User: The target is a BSD domain-containing protein from Prymnesiophyceae: MGSEHSVFLPPWEAETEAEKARADDFRAAVKSLSNSTANFLVPHVLSSDPAFTWDWVEHRPFAEAAYQSDERLTKLIPRLVPSRISEEDFWRNYFSHVFAVKRRFEAEAAAPEPSDVAPSCSSAASGAGV

The starting binder is a nanobody: QVQLVESGGGLVQAGDSLRLSCAASGLTFSTSVMGWFRQAPGREREFVASISFSGRTTYGTDSVKGRFAISRDNAKNTMYLQMNSLKPEDTAVYYCAARRASPTRTDYDYWGQGTQVTVSS

The two are predicted to dock like this:
């Protein structure tokens, strides 16, 4: 049961079982995105994935929740918006990186050790000084 | 406890229209994303349409787009699917589904029991 008073939570609040199982790690991973301006100026490569959806009207409440709960974002936005990037593109890029973190947590939770199907080529990666 | 109850299904002729309703309770309807899915015998369940908390709509296939219209009435906690120009291939059980709004999730948490729609030629 979610809180009625916090209808739109910041993106670092865990939503899936995979994220909840590692909620502190998930929160730290998402909050660390504000440590680099690149995460706001450059979209993640997964932004081209059809599963990544973007709608500024739909995302604005979540962006607002993040802005009000993260001091780094509060300091960063005036430095970049609107002089270097539009507000919408700033947030679109950010959420594309959030999507990538969420995708990683799902993949880590779903993957058993993948030994059965892996080709038997042992990658004693010869480039490493054999 | 969340409940989603579909109604409005039935047997109709090709070319007819039907309107499905989904009455929701036990969730905050106005901030939920609502969706319709369908499943024909021997087929995988198929996404039909969704409507976000802000009223943005998404449709699953080109054959549905233009014939079906999803809508919501937050005052009545009810979502609708208007189905026009029905074809025999629209025959399926139609399911109402709901999830909380999220910036990234698209999987649905709550499901109704379904309502049968049968379109005879």
């Amino acid at each position: 049961m979610g809180s009625e008073h916090s209808v739109f939570l910041p993106p670092w609040e865990a939503e899936t079982e995979a994220e909840k199982a590692r909620a502190d790690d998930f929160r730290a991973a998402v909050k660390s995105l504000s440590n680099s301006t690149a995460n706001f100026l450059v979209p993640h490569v997964l932004s081209s994935d059809p599963a990544f959806t973007w709608d500024w009207v739909e995302h604005r409440p979540f962006a607002e929740a993040a802005y009000q709960s993260d001091e780094r974002l509060t300091k960063l936005i005036p430095r970049l918006v609107p002089s270097r990037i539009s507000e919408e593109d700033f947030w679109r890029n950010y959420f594309s990186h959030v999507f990538a973190v969420k995708r990683r947590f799902e993949a880590e939770a779903a993957a058993p050790e993948p030994s059965d199907v892996a080709p038997s080529c042992s990658s004693a990666a010869s480039g490493a000084g054999v | 406890q969340v409940q989603l109850v579909e109604s409005g299904g039935g047997l109709v002729q090709a070319g007819d229209s039907l309107r499905l309703s989904c009455a929701a309770s036990g969730l905050t309807f106005s901030t939920s994303v609502m969706g319709w899915f369908r499943q024909a015998p021997g087929r995988e369940r198929e996404f039909v349409a969704s409507i976000s908390f802000s009223g943005r709509t998404t449709y699953g296939t080109d054959s549905v787009k233009g014939r079906f219209a999803i809508s919501r009435d937050n005052a009545k906690n009810t979502m609708y699917l208007q189905m026009n120009s029905l074809k025999p291939e629209d025959t399926a059980v139609y399911y109402c589904a709901a999830r909380r709004a999220s910036p990234t999730r698209t999987d649905y948490d709550y499901w109704g029991q379904g309502t049968q729609v049968t379109v005879s030629s």

Where do they meet?

Model: The structures and outcomes here are all computed predictions, not measurements. Numbering runs sequentially along each chain, with no antibody scheme.

The binder's CDR2 loop meets the target's Phe8 and its acidic Asp55 and Glu58. CDR3 touches the target's Glu15, Thr16 and a largely aromatic helical surface of His59, Phe62, Phe95, Phe99 and Lys102. Each variant is compared with the baseline, the best design so far, beginning with this one.

User: If we swap in Ser102Met, does the binder hold onto the target any differently?

Model: Yes, it is predicted to lose hold, so the baseline stays. In CDR3, Ser102 hydrogen-bonds to the target's Glu15. Methionine has no hydroxyl to offer that carboxylate, which may explain the loss, but the variant has no reliable pose to inspect.

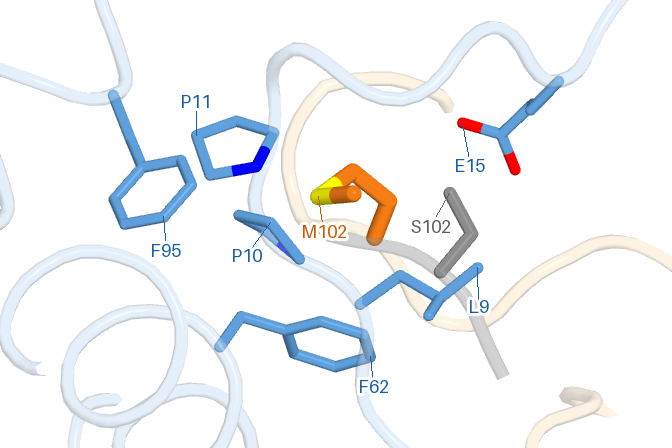
Ser102Met near the target's Glu15, Phe62 and Phe95, with the old side chain gray, the new one orange and target residues blue. Throughout, dashed lines are the polar contacts of just the one model drawn; a bond that most other predictions lack is treated as absent in the text.

User: Is Thr104Tyr something I'd regret ordering, binding-wise?

Model: No, predicted binding improves, and it becomes the baseline. This CDR3 threonine touches the target's Phe99 and Lys102; tyrosine keeps both and adds Phe95 and Val98, probably because a broad ring covers more of that hydrophobic surface. The pose shifts, and the binder's Pro103 trades contact with target Phe95 for His59.

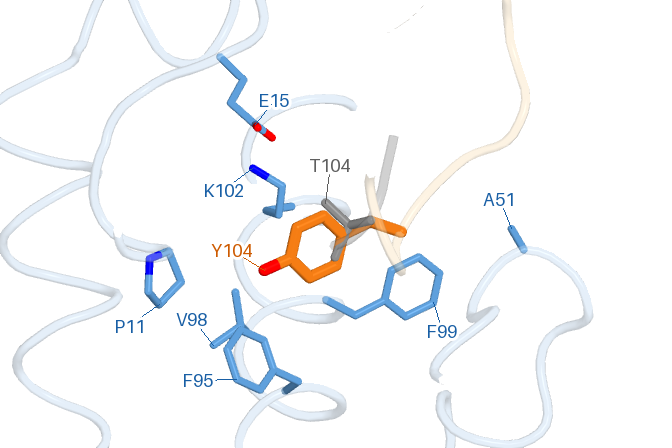
Thr104Tyr with the target's Phe95, Val98, Phe99 and Lys102.

User: Does binding get worse or better with Pro103Leu?

Model: Better, by prediction, so it is carried forward. The proline makes a backbone hydrogen bond with the target's Thr53 and rests against Trp54, His59 and Phe62. Leucine gives up the first two but reaches Phe95, and its branched, nonpolar side chain plausibly fits well among these rings. As the binder repositions, its Tyr104 leaves target Phe95 and Val98, touching Phe52 and hydrogen-bonding to His59 instead.

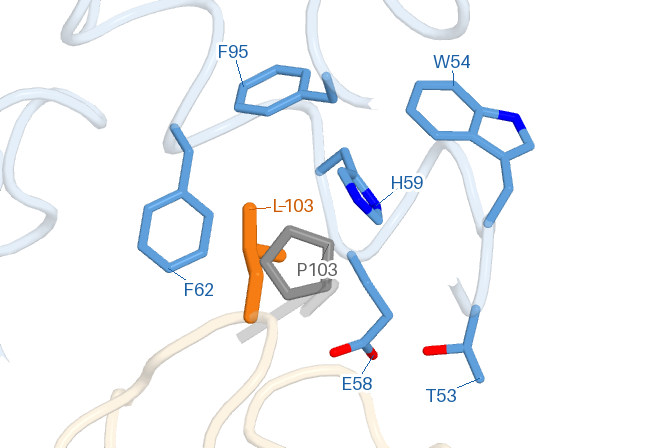
Pro103Leu with the target's His59, Phe62 and Phe95.

User: Does swapping in Ala101Leu change the binder's hold?

Model: Yes, the predicted hold is far weaker, and the mutation is dropped. This CDR3 alanine sits against the target's Phe8. Leucine may disturb that close fit, though without a trustworthy pose the cause is uncertain.

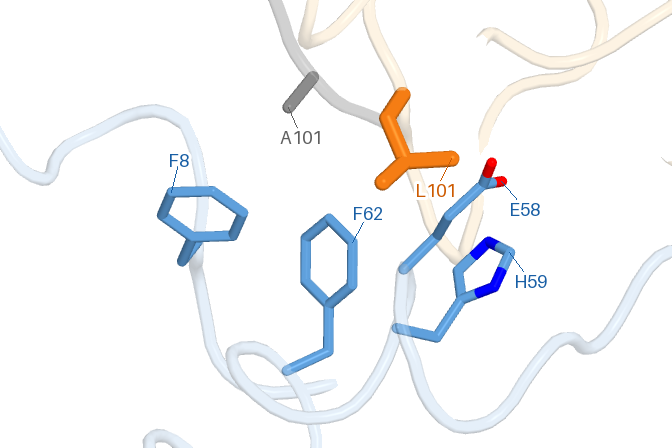
Ala101Leu near the target's Phe8 and Phe62.

User: Would I regret ordering Phe29Val together with Phe53Trp?

Model: No, the pair improves predicted binding, and both join the baseline. Position 29, in CDR1, has no lasting target contact before or after. In CDR2, tryptophan keeps the phenylalanine's contacts with target Phe8 and Glu58, exchanges Pro61 for Phe62, and hydrogen-bonds to the Glu58 backbone. Its ring NH is a donor that phenylalanine lacks, but neither mutation is tested alone, so the credit cannot be assigned. The pose also moves, taking the binder's Tyr104 off target Phe52, His59 and Phe99.

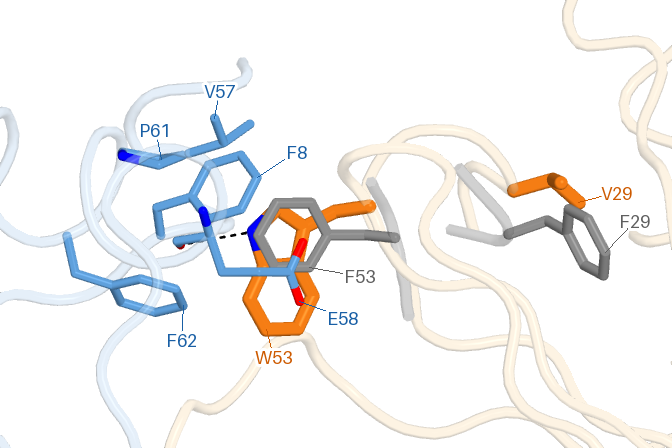
Phe53Trp and Phe29Val, with the target's Phe8, Glu58, Pro61 and Phe62.

User: Is binding worse or better with Arg56Phe plus Leu103Tyr?

Model: Worse, in the prediction, so neither is kept. In CDR2, Arg56 forms a salt bridge with the target's Asp55 and lies against Glu58; the uncharged phenylalanine only grazes Glu58. Tyr103 retains leucine's contacts and adds target Lys102, while the pose shifts and the binder's Tyr104 gains target Thr16 and Phe99.

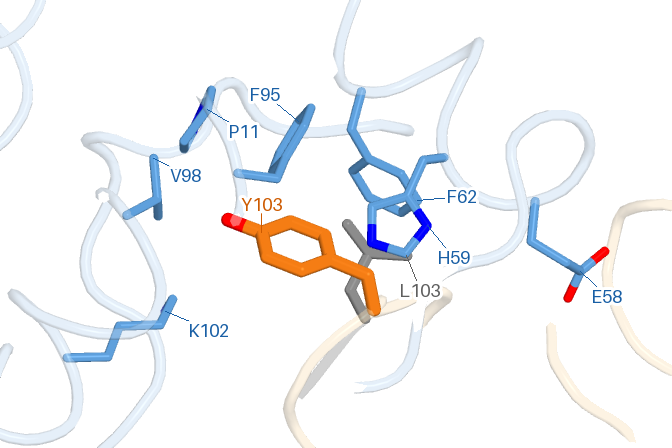
Leu103Tyr, from the double variant, with the target's His59, Phe62, Phe95 and Lys102.

User: If we swap in Leu103Tyr alone, is the hold any different?

Model: Not really; it is predicted to be about the same, and leucine stays. Tyrosine adds the target's Pro11 and Lys102 to His59, Phe62 and Phe95, and the binder's Tyr104 again gains target Thr16 and Phe99. Extra contacts bring no evident benefit here. This also points to Arg56Phe, with its lost salt bridge, as the likely cost in the previous pair.

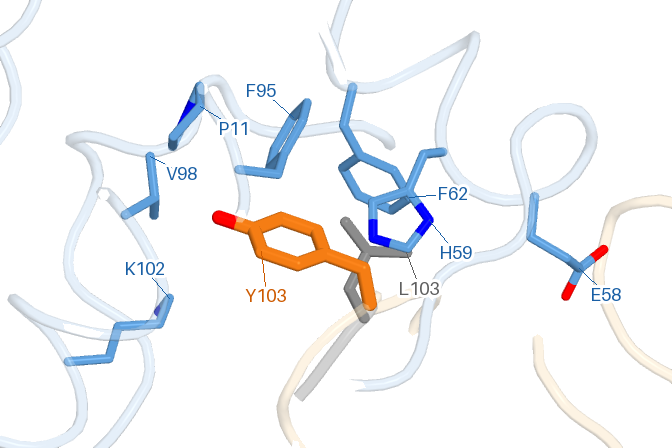
Leu103Tyr with the target's Pro11, His59, Phe62, Phe95 and Lys102.

User: Is Arg56Thr with Ser102Leu an order I'd regret?

Model: Probably; predicted binding gets far worse, and the baseline stands. Thr56 hydrogen-bonds to the target's Glu58 but loses the Asp55 salt bridge. Leu102 lies against target Glu15 without serine's hydrogen bond, and the binder's Arg105 loses that glutamate too. Both mutations remove a polar partner from an acidic residue, so either or both could be responsible.

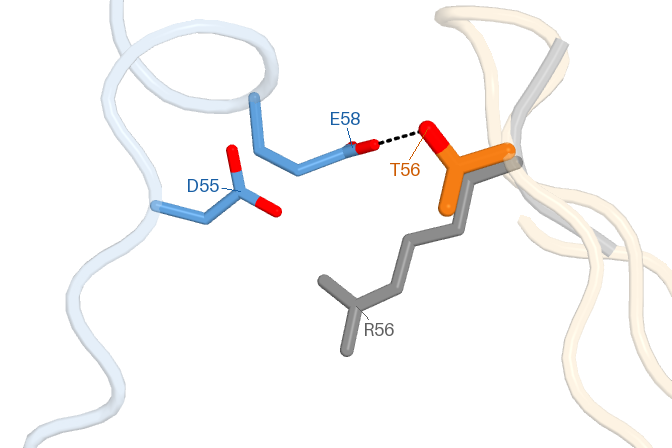
Arg56Thr, from the double variant, with the target's Asp55 and Glu58.

User: Which way does binding go with Tyr104Arg?

Model: It is predicted to be far worse, so tyrosine stays. Both side chains touch the target's Lys102, and arginine adds a salt bridge to Glu106. A positive charge may suit the neighboring lysine and hydrophobic surface poorly, but the contacts alone do not explain so large a drop.

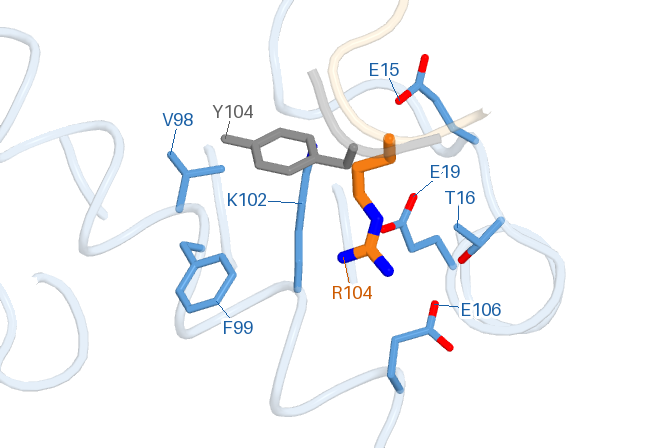
Tyr104Arg with the target's Phe99, Lys102 and Glu106.

User: Does the binder hold on any differently with Ser52Arg?

Model: Yes, it is predicted to hold on better, making this the new baseline. In CDR2, serine's hydrogen bond to the target's Glu58 becomes a salt bridge, with the longer side chain also lying against the glutamate. The binder's Leu103 now touches Glu58 as well. Matching this acidic patch with a positive charge is the likely benefit.

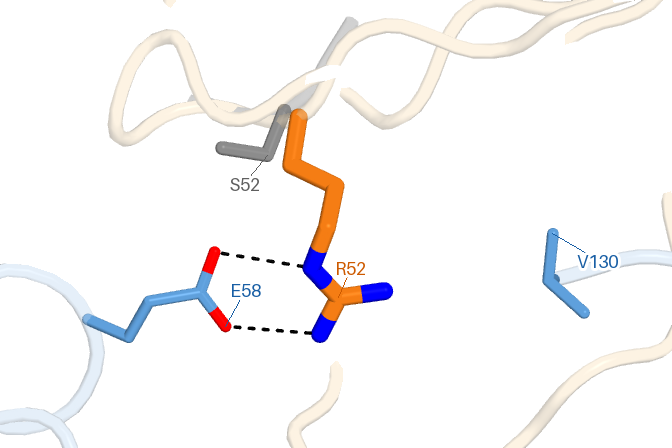
Ser52Arg with the target's Glu58 and Val130.

User: Would I regret ordering Thr31Arg?

Model: Not really; predicted binding is about the same, and it is not adopted. This CDR1 threonine touches the target's Val7 and Phe8. Arginine keeps Phe8 and trades Val7 for a hydrogen bond to the Ser6 backbone. The binder's Val2, Thr28 and Arg100 also pick up contacts near the target's N-terminus, with no apparent payoff.

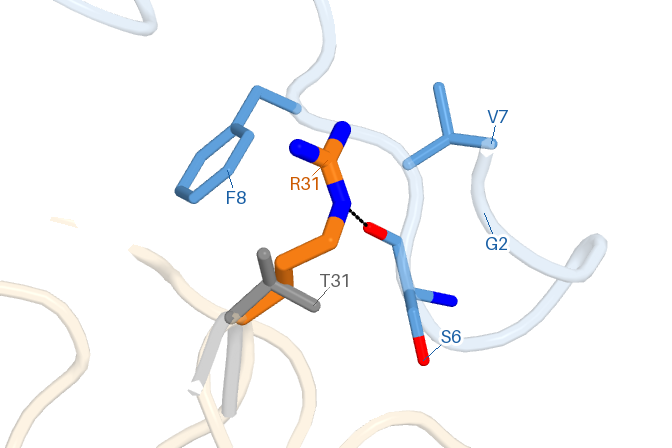
Thr31Arg with the target's Ser6, Val7 and Phe8.

User: Does Asp107Arg make binding worse or better?

Model: Neither, according to the prediction, so the baseline is unchanged. This CDR3 position makes no consistent target contact with either side chain, which probably explains why reversing its charge matters so little.

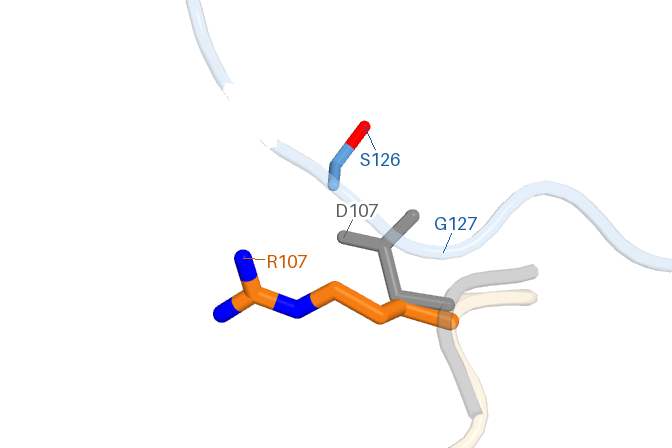
Asp107Arg with the target's Ser126 and Gly127.

User: If we swap in Ser102Pro and Arg105Asn, does the hold change?

Model: Yes, the modelled hold is far weaker, and both are discarded. Proline cannot donate serine's hydrogen bond and only brushes the target's Glu15, while position 105, also in CDR3, moves from Glu15 to Thr16. The binder's Arg100 and Leu103 lose target Leu9 and Glu58, respectively. Losing both partners of Glu15 is a plausible cause, though the two mutations cannot be separated.

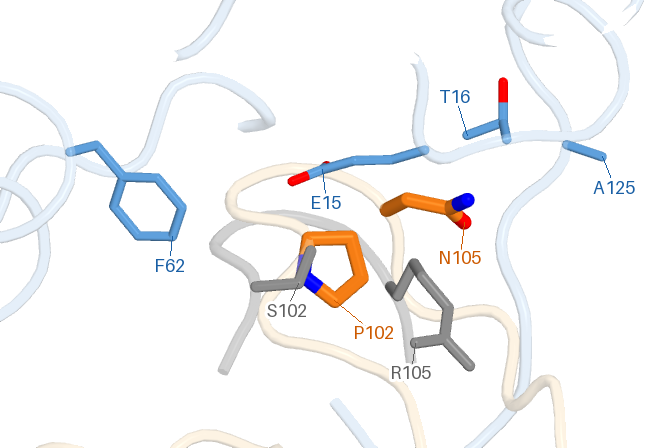
Ser102Pro and Arg105Asn with the target's Glu15 and Thr16.

User: Is Ala101Tyr something I'd regret ordering?

Model: Probably; predicted binding gets worse, so alanine remains. Tyrosine extends from the target's Phe8 to Val7, Leu9 and Phe62, and hydrogen-bonds to the Val7 backbone. However, the pose shifts, and the binder's Arg100 and Arg105 lose target Leu9 and Glu15. Together with Ala101Leu, this suggests that bulk here unsettles the loop's placement, although size alone cannot explain why leucine fares worse.

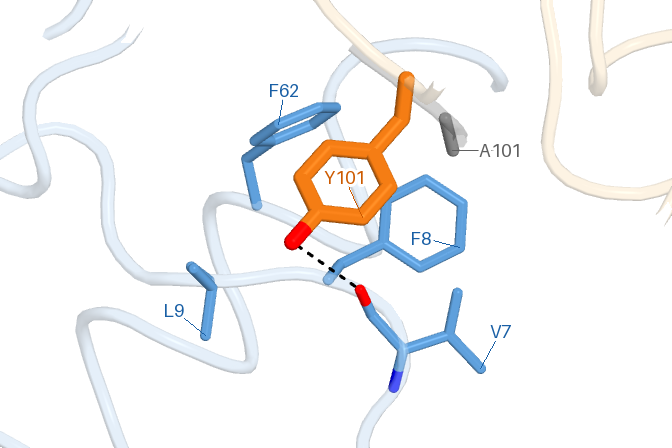
Ala101Tyr with the target's Val7, Phe8, Leu9 and Phe62.

User: Is binding worse or better with Thr58Gly?

Model: Most likely neither; the prediction is about level, and threonine stays. Glycine removes this CDR2 residue's contact with the target's C-terminal Val130, and the pose moves. That contact appears dispensable.

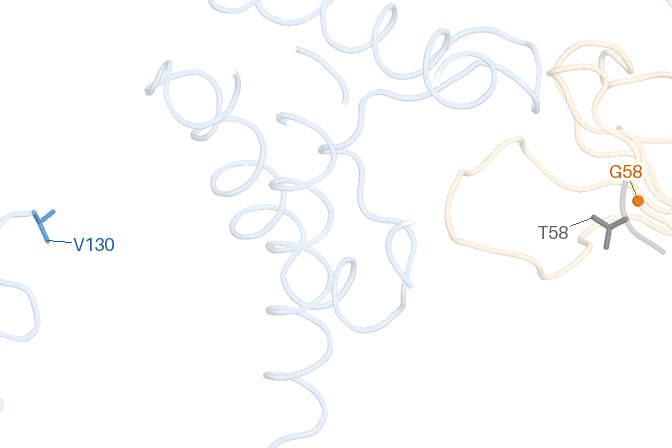
Thr58Gly with the target's Val130.

User: Does swapping in Tyr104Met alter the hold?

Model: Yes, it is predicted to lose hold, so the baseline stands. Tyrosine now rests on the target's Phe99 and Lys102, whereas methionine only skims Glu15 and Lys102. A flexible hydrophobic chain seems a poor substitute for the flat ring.

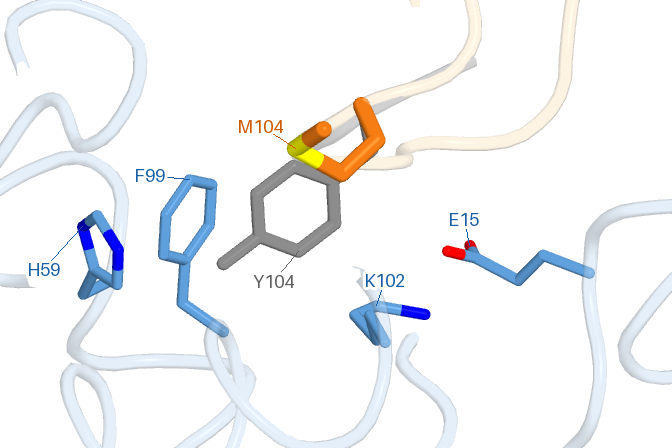
Tyr104Met with the target's Glu15, Phe99 and Lys102.

User: Would I regret ordering Ser54Phe?

Model: Probably; predicted binding gets worse, and it is left out. This CDR2 serine touches and hydrogen-bonds to the target's Glu58, while phenylalanine contacts Val57 instead. The pose shifts, and the binder's Ser102, Arg100 and Leu103 lose target Glu15, Leu9 and Glu58, respectively. Tyr104 on the binder gains target Phe52 and His59, apparently too little to make up for the lost polar anchors.

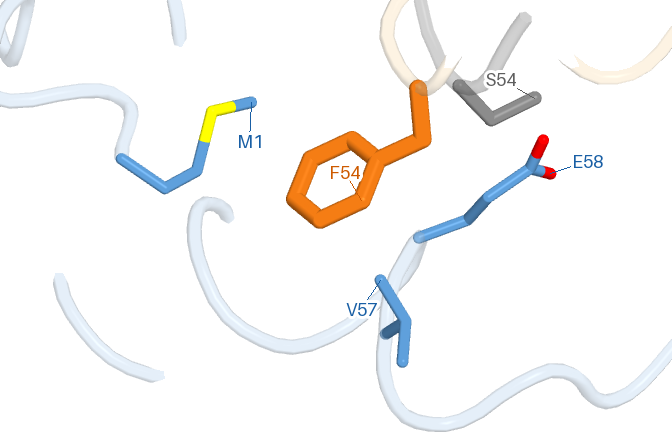
Ser54Phe with the target's Val57 and Glu58.

User: Which design comes out best overall?

Model: The one carrying Phe29Val, Ser52Arg, Phe53Trp, Pro103Leu and Thr104Tyr. It is predicted to bind far better than the start, with a confidently modelled interface.

Its sequence is: QVQLVESGGGLVQAGDSLRLSCAASGLTVSTSVMGWFRQAPGREREFVASIRWSGRTTYGTDSVKGRFAISRDNAKNTMYLQMNSLKPEDTAVYYCAARRASLYRTDYDYWGQGTQVTVSS

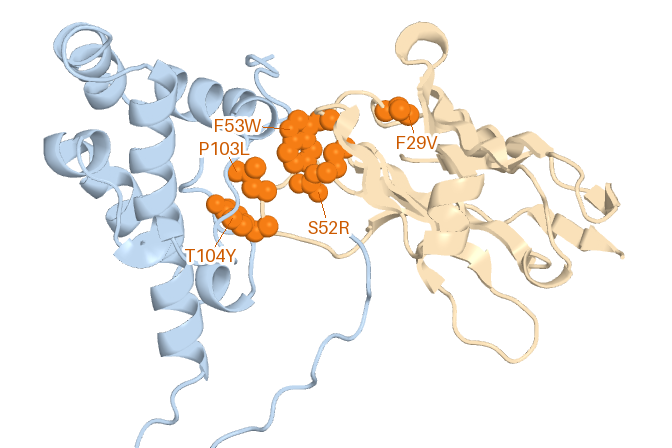
The whole final complex, with the target pale blue, the binder pale orange and the side chains that differ from the start as orange spheres.

User: What does this target want from a binder?

Model: The predictions favor polar partners for its acidic residues and well-fitted nonpolar side chains for its aromatic surface. In CDR2, that means Arg52 and the small hydroxyl of Ser54 at target Glu58, and Arg56 at target Asp55. Trp53 spans target Phe8 and Phe62, though its gain comes paired with Phe29Val.

In CDR3, they favor a small Ala101 against target Phe8, and a hydrogen-bonding Ser102, with Arg105 alongside, at target Glu15. Position 103 suits leucine, or equally tyrosine, against target His59, Phe62 and Phe95. Position 104 prefers tyrosine's ring against target Phe99 and Lys102.

They disfavor bulk at binder position 101, hydrophobic replacements at 54 or 102, removing the charge at 56, and arginine or methionine at 104. The mutations at 31, 58 and 107 make little predicted difference, and added contacts are no sure gain, especially when existing polar ones are lost.